The target is an anti-sigma factor antagonist from Alteromonadaceae.

Target sequence: MKISTQALPQNELLISIEGEFDALGCQSTKNEWDAISTQDNQLDIVLDLSATTFLDSSGVGAIVFLFKRIRAKRGSMKICGANGQPLELLDLLRVHRAIPITSSLHH

Starting minibinder sequence: HLSKKEEYEALLEELKEAAKKLKKGEIDVKVVFKIFRRVAKDDGHMQELIKEIEEIEDKDEKSEFIELLENIGILMLKEKIKAEEAKQ

A model of the two together, with the target as the first chain:
Amino acid sequence: MKISTQALPQNELLISIEGEFDALGCQSTKNEWDAISTQDNQLDIVLDLSATTFLDSSGVGAIVFLFKRIRAKRGSMKICGANGQPLELLDLLRVHRAIPITSSLHH
Amino acid sequence: HLSKKEEYEALLEELKEAAKKLKKGEIDVKVVFKIFRRVAKDDGHMQELIKEIEEIEDKDEKSEFIELLENIGILMLKEKIKAEEAKQ
Repeated sequence: MKISTQALPQNELLISIEGEFDALGCQSTKNEWDAISTQDNQLDIVLDLSATTFLDSSGVGAIVFLFKRIRAKRGSMKICGANGQPLELLDLLRVHRAIPITSSLHH
Repeated sequence: HLSKKEEYEALLEELKEAAKKLKKGEIDVKVVFKIFRRVAKDDGHMQELIKEIEEIEDKDEKSEFIELLENIGILMLKEKIKAEEAKQ
């Protein structure tokens, strides 16, 4: 699992997840995810799951953890690019009721 | 003496029942948080998340996150049950 970050226009932070967003991936990237979850520089988050191939309860927990911390700082968060199994899981868990899910970065 | 699978199955039913009762106003939210901590006992990130959500003061915001925790907790238990089945 690889995490990439990129500053976007309008003070947005793009976070891209490549590979399996699961218990093992979360363990291997814990420090990086914690740093993203505590930063105050960009509070409008776009989580790009277009390269995410698998998602489990650990991955969803990490997403909700980030979301809770961003909302506490009066920021915003949305998910883009989810497809296949990750999208099906997000729909099953009704994540879209709390975190907007779009097909692309600009929708 | 219950197997791990049987323990997870019992906790899954307990979580589902508590979620229904909470929605009906039949139990205290503290009961549901005790169940969440049992579901996530070996997951430090989830323990932190559960603690932070319990501390939310705004009832509408807290309820939104509780619904997310309920869904995640049900999935966690289903994954644990499936993992125990694979050992057999």

All structures and changes in binding described here come from computational predictions of the interface, not from measurements.

## Step 1: Position 52

The first substitution is E to S at position 52, in the binder's third helix, where the glutamate lies against target K68 and forms a salt bridge with target R69. Predicted binding is weaker, so the starting design remains the parent sequence. Serine only grazes K68, and the lost charge pair probably explains the decline.

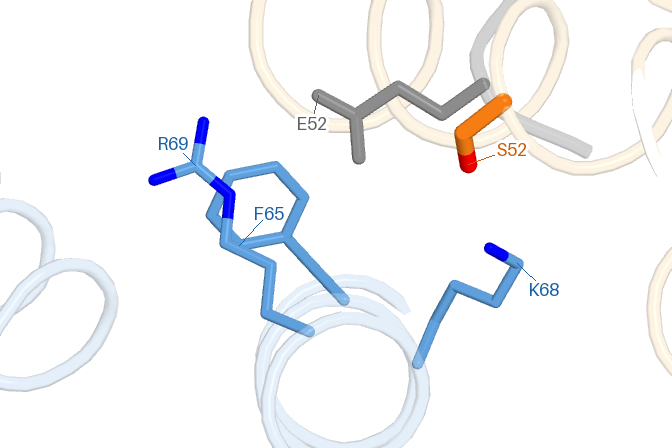
E to S at position 52, with the old side chain in gray, the new one in orange, and target F65, K68 and R69 in blue. The close-ups each come from a single predicted structure, whose polar contacts are dashed; the text counts only contacts that most of the models share.

## Step 2: Position 48

One turn earlier, E to Q at position 48 neutralizes a side chain resting on target F65. Computed binding goes up, and this variant becomes the parent sequence. Glutamine keeps the same contact, while binder D43 gains a hydrogen bond to target S58, and binder H45 and M46 meet target W33 and G61, respectively. The benefit may come indirectly, from better seating of this segment.

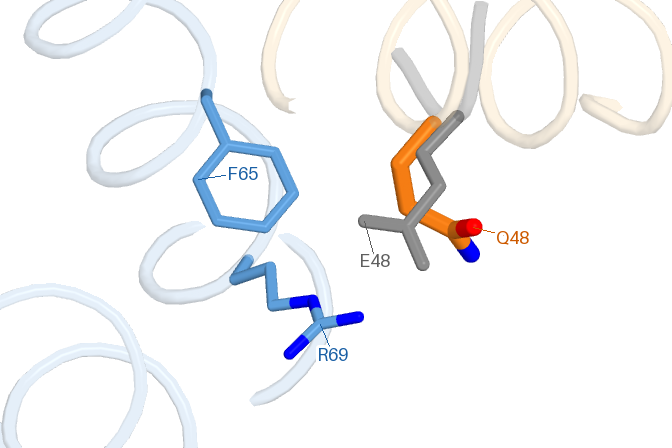
E to Q at position 48, beside target F65 and R69.

## Step 3: Position 52

E to W at position 52 puts a bulky aromatic ring in place of the glutamate that engages target K68 and R69. The variant comes out far behind in the prediction and is dropped. Tryptophan still contacts K68 but cannot form the salt bridge, and the contacts gained in step 2 disappear. A new bridge from binder E61 to target R71 apparently cannot compensate.

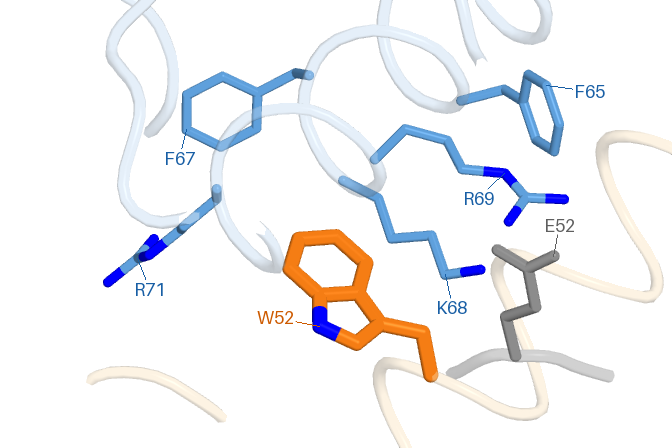
E to W at position 52, with target F65, F67, K68, R69 and R71.

## Step 4: Position 65

The binder's own F65, in its fourth helix, nestles against target V64, F67, K68 and R71. With F to Q at position 65, predicted binding is much weaker, and the parent sequence stands. Glutamine merely brushes K68, and binder E64 loses its salt bridge to target R71. A flexible polar side chain seems poorly suited to this largely nonpolar patch.

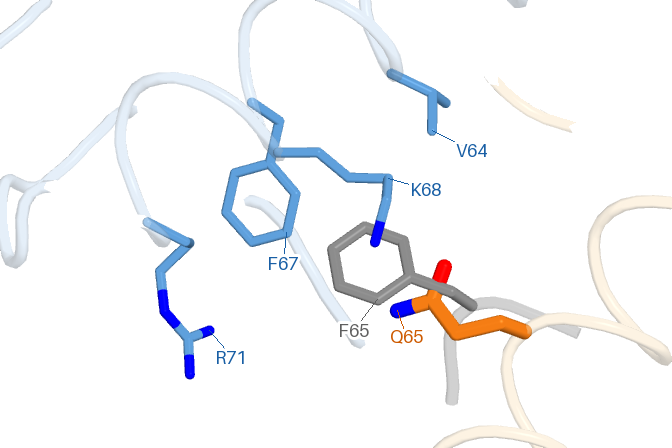
F to Q at binder position 65, facing target V64, F67, K68 and R71.

## Step 5: Position 65

F to H at position 65 presents a smaller, more polar ring to the same target patch. Computed binding goes down, though less than with glutamine, and phenylalanine stays. Histidine keeps contact with target F67 and K68 but not V64 or R71, suggesting that its ring supplies only part of the packing that phenylalanine provides.

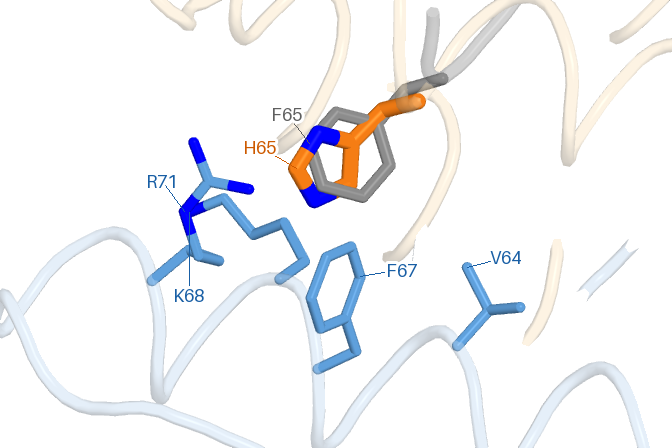
F to H at binder position 65, facing target V64, F67, K68 and R71.

## Step 6: Position 75

Further along the fourth helix, L to F at position 75 enlarges a residue touching target S57, L89 and L93. Predicted binding is essentially unchanged, and the substitution is not carried forward. The ring contacts target L89, L92 and L93 but leaves S57, so the gain and loss may cancel.

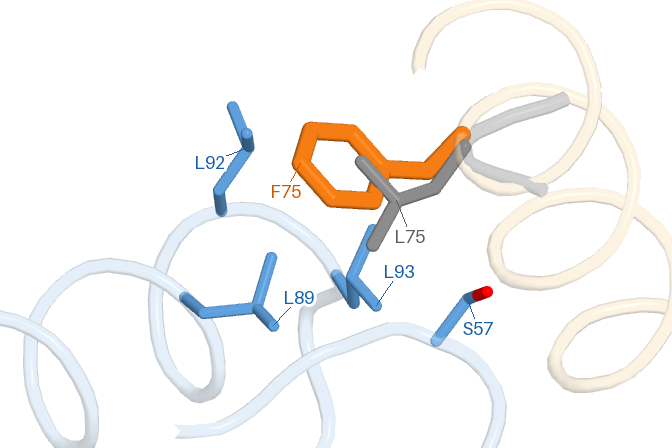
L to F at position 75, among target S57, L89, L92 and L93.

## Step 7: Position 43

D to L at position 43 replaces a binder loop residue that hydrogen bonds to target S58. The variant is expected to be a weaker binder and is set aside. Leucine finds no stable partner, and binder M46 loses touch with target G61. The aspartate's hydrogen bond probably helps hold this loop against the target.

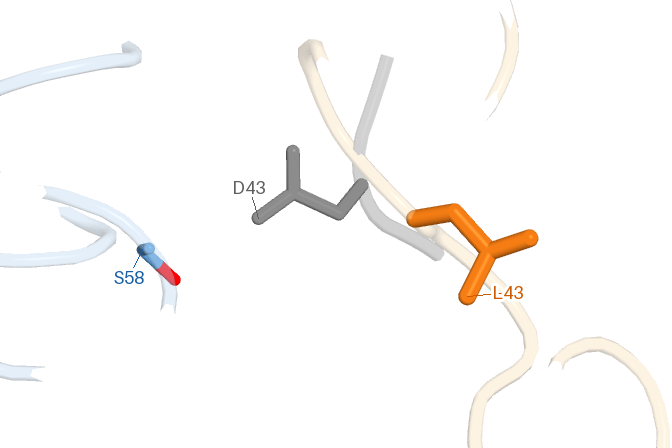
D to L at position 43, near target S58.

## Step 8: Position 79

Binder E79, in the fourth helix, hydrogen bonds to both the side chain and backbone of target S57, while lying near the like charge of target D56. E to K at position 79 reverses its charge. Computed binding falls sharply, and glutamate is retained. Lysine makes only glancing contact with D56, and the S57 bonds are gone, a loss that likely outweighs any relief from repulsion.

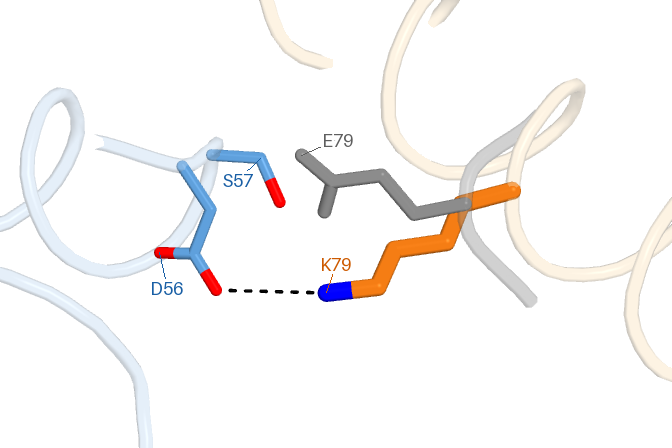
E to K at position 79, beside target D56 and S57.

## Step 9: Position 79

E to R at position 79 exchanges the same partner of target S57 for a longer cation. This variant finishes far behind the parent sequence in the prediction and is discarded. Arginine just skims target L89. Its side chain donates hydrogen bonds, so it presumably cannot replace glutamate as an acceptor at S57.

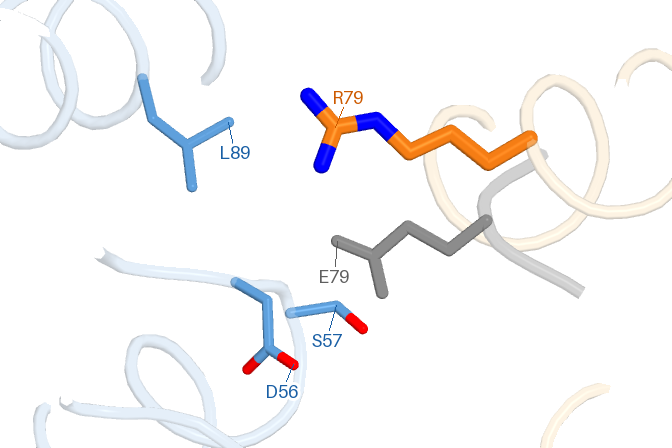
E to R at position 79, with target D56, S57 and L89.

## Step 10: Position 75

L to N at position 75 places a small amide where leucine touches target S57, L89 and L93. Predicted binding is stronger, and N75 joins Q48 in the parent sequence. Asparagine gives up L89, keeps L93 and hydrogen bonds to S57, as the backbone of binder M76 now also does. This richer polar network around the serine plausibly accounts for the gain.

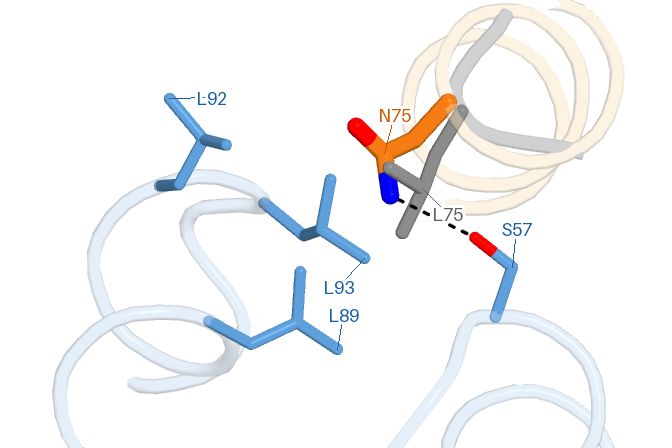
L to N at position 75, among target S57, L89, L92 and L93.

## Step 11: Position 29

V to A at position 29 trims a residue in the binder's second helix that has no persistent target contact. Computed binding stays about level, and valine is kept. Alanine is likewise out of contact, the likely reason it matters so little.

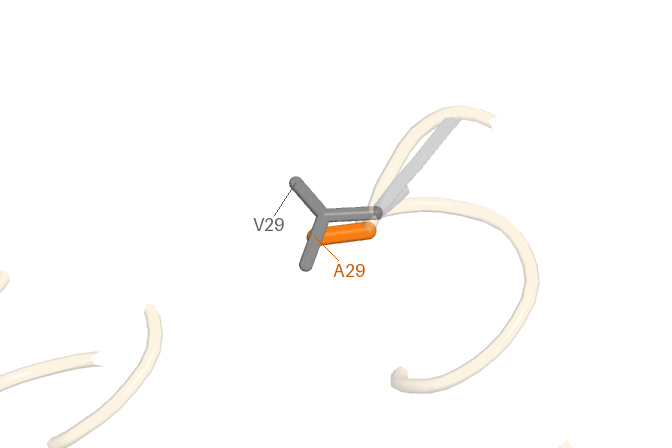
V to A at position 29, with no target residue near enough to draw.

## Step 12: Position 48

Q to E at position 48 restores the original charge beside target F65, now with binder N75 present. The prediction is roughly a tie, so Q48 remains. Glutamate keeps that contact and forms salt bridges with target K30 and R69, but nearby target D34 may offset them through repulsion. Glutamine's advantage in step 2 thus appears to depend on context.

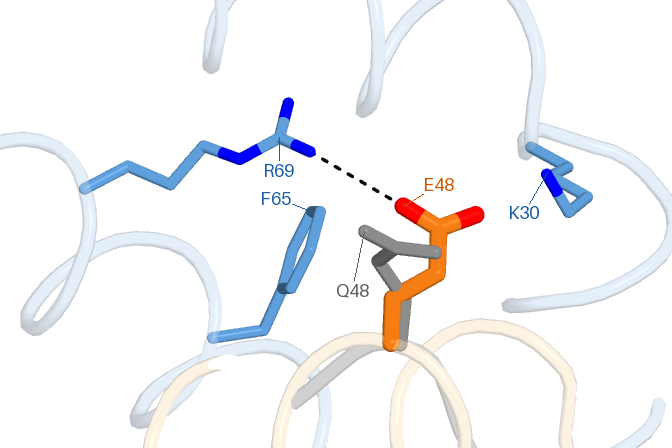
Q to E at position 48, with target K30, F65 and R69.

## Step 13: Position 52

E to K at position 52 reverses the charge facing target K68 and R69. The variant is expected to be a much weaker binder and is not kept. Lysine retains only a faint contact, with target F65, while binder L49 and I56 both lose K68. Repulsion from the basic patch is a likely cause, added to the missing R69 bridge common to all three replacements here.

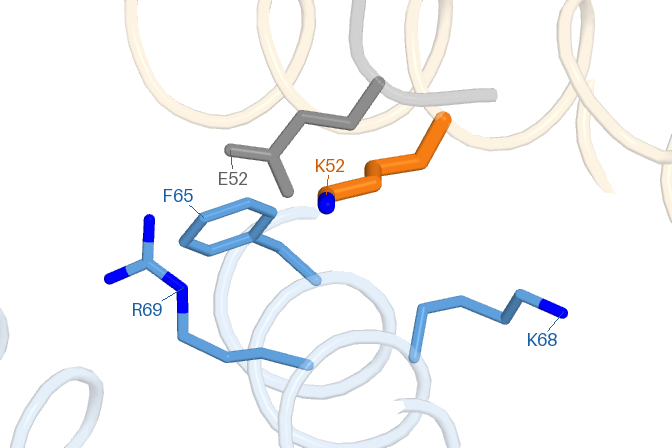
E to K at position 52, near target F65, K68 and R69.

## Step 14: Position 79

E to R at position 79 recurs, now in a parent sequence with N75, where the glutamate touches target D56 and bonds to target S57. Computed binding drops steeply, and E79 stays. Arginine only brushes target L55, D56, Q85 and L89, and binder M76 loses its backbone bond to S57. N75 apparently cannot make up for the missing glutamate.

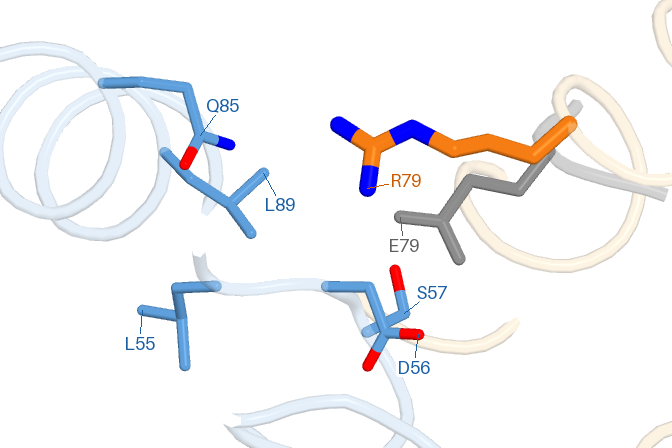
E to R at position 79, with target L55, D56, S57, Q85 and L89.

## Step 15: Position 79

E to L at position 79 makes the side chain beside target D56 and S57 nonpolar. Predicted binding is far weaker, leaving the parent sequence unchanged. Leucine settles against target L92 instead, and the distant binder H45 loses target K30, W33 and D34, suggesting a shifted pose. Since a neutral residue is also costly, the lost S57 bonds explain this position better than charge reversal alone.

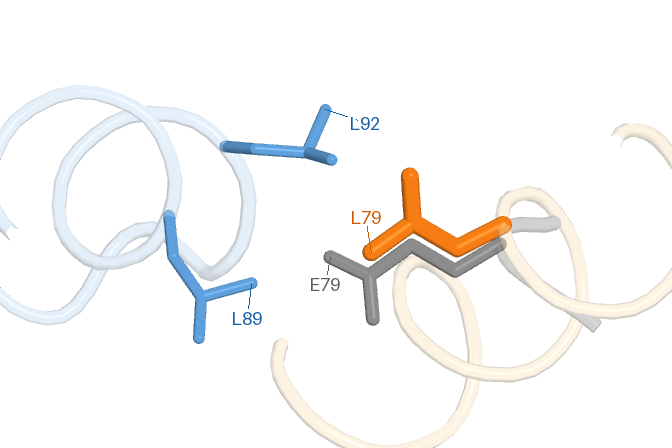
E to L at position 79, with the old binder overlaid on the new pose near target L89 and L92.

## Step 16: Position 56

I to F at position 56 enlarges a binder loop residue that leans on target K68. The variant comes out far behind in the prediction and is dropped. Phenylalanine still touches K68, and binder E52 even gains a salt bridge to that lysine, so the contacts do not explain the result.

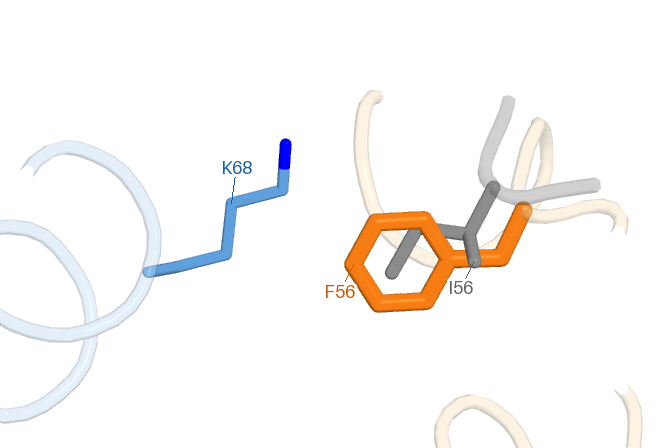
I to F at position 56, beside target K68.

## The resulting design

The best design carries E to Q at position 48 and L to N at position 75. It is expected to be a stronger binder than the starting design, and its interface is predicted with confidence.

Final sequence: HLSKKEEYEALLEELKEAAKKLKKGEIDVKVVFKIFRRVAKDDGHMQQLIKEIEEIEDKDEKSEFIELLENIGINMLKEKIKAEEAKQ

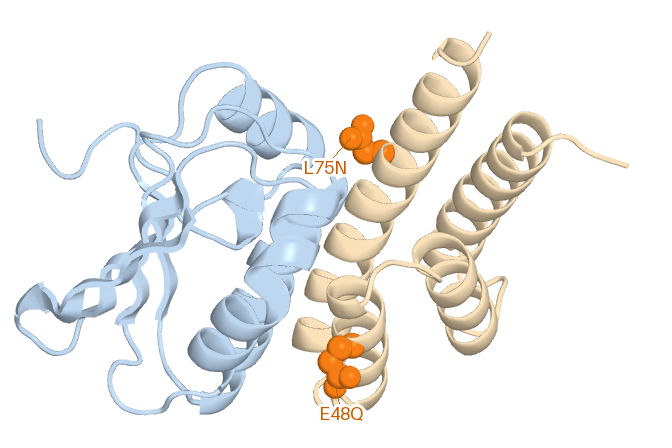
The final complex, with the target in pale blue, the binder in pale orange, and the substituted Q48 and N75 side chains as orange spheres.

The predictions favor hydrogen bonding partners around target S57 and S58: glutamate at binder position 79, despite the neighboring target D56, asparagine at 75 and aspartate at 43. Along the target helix bearing V64 to R71, they favor phenylalanine at binder position 65 for nonpolar packing, glutamate at 52 to pair with target R69, and isoleucine over phenylalanine at 56. Binder H45, L49, E64, N71 and I72 also line the interface, but their preferences are untested.

Position 48 accepts glutamine or glutamate once N75 is present, and alanine at 29 makes little difference. According to the predictions, the changes to avoid are positive or nonpolar replacements for the glutamates at 52 and 79, serine at 52, leucine at 43, and a polar side chain at 65.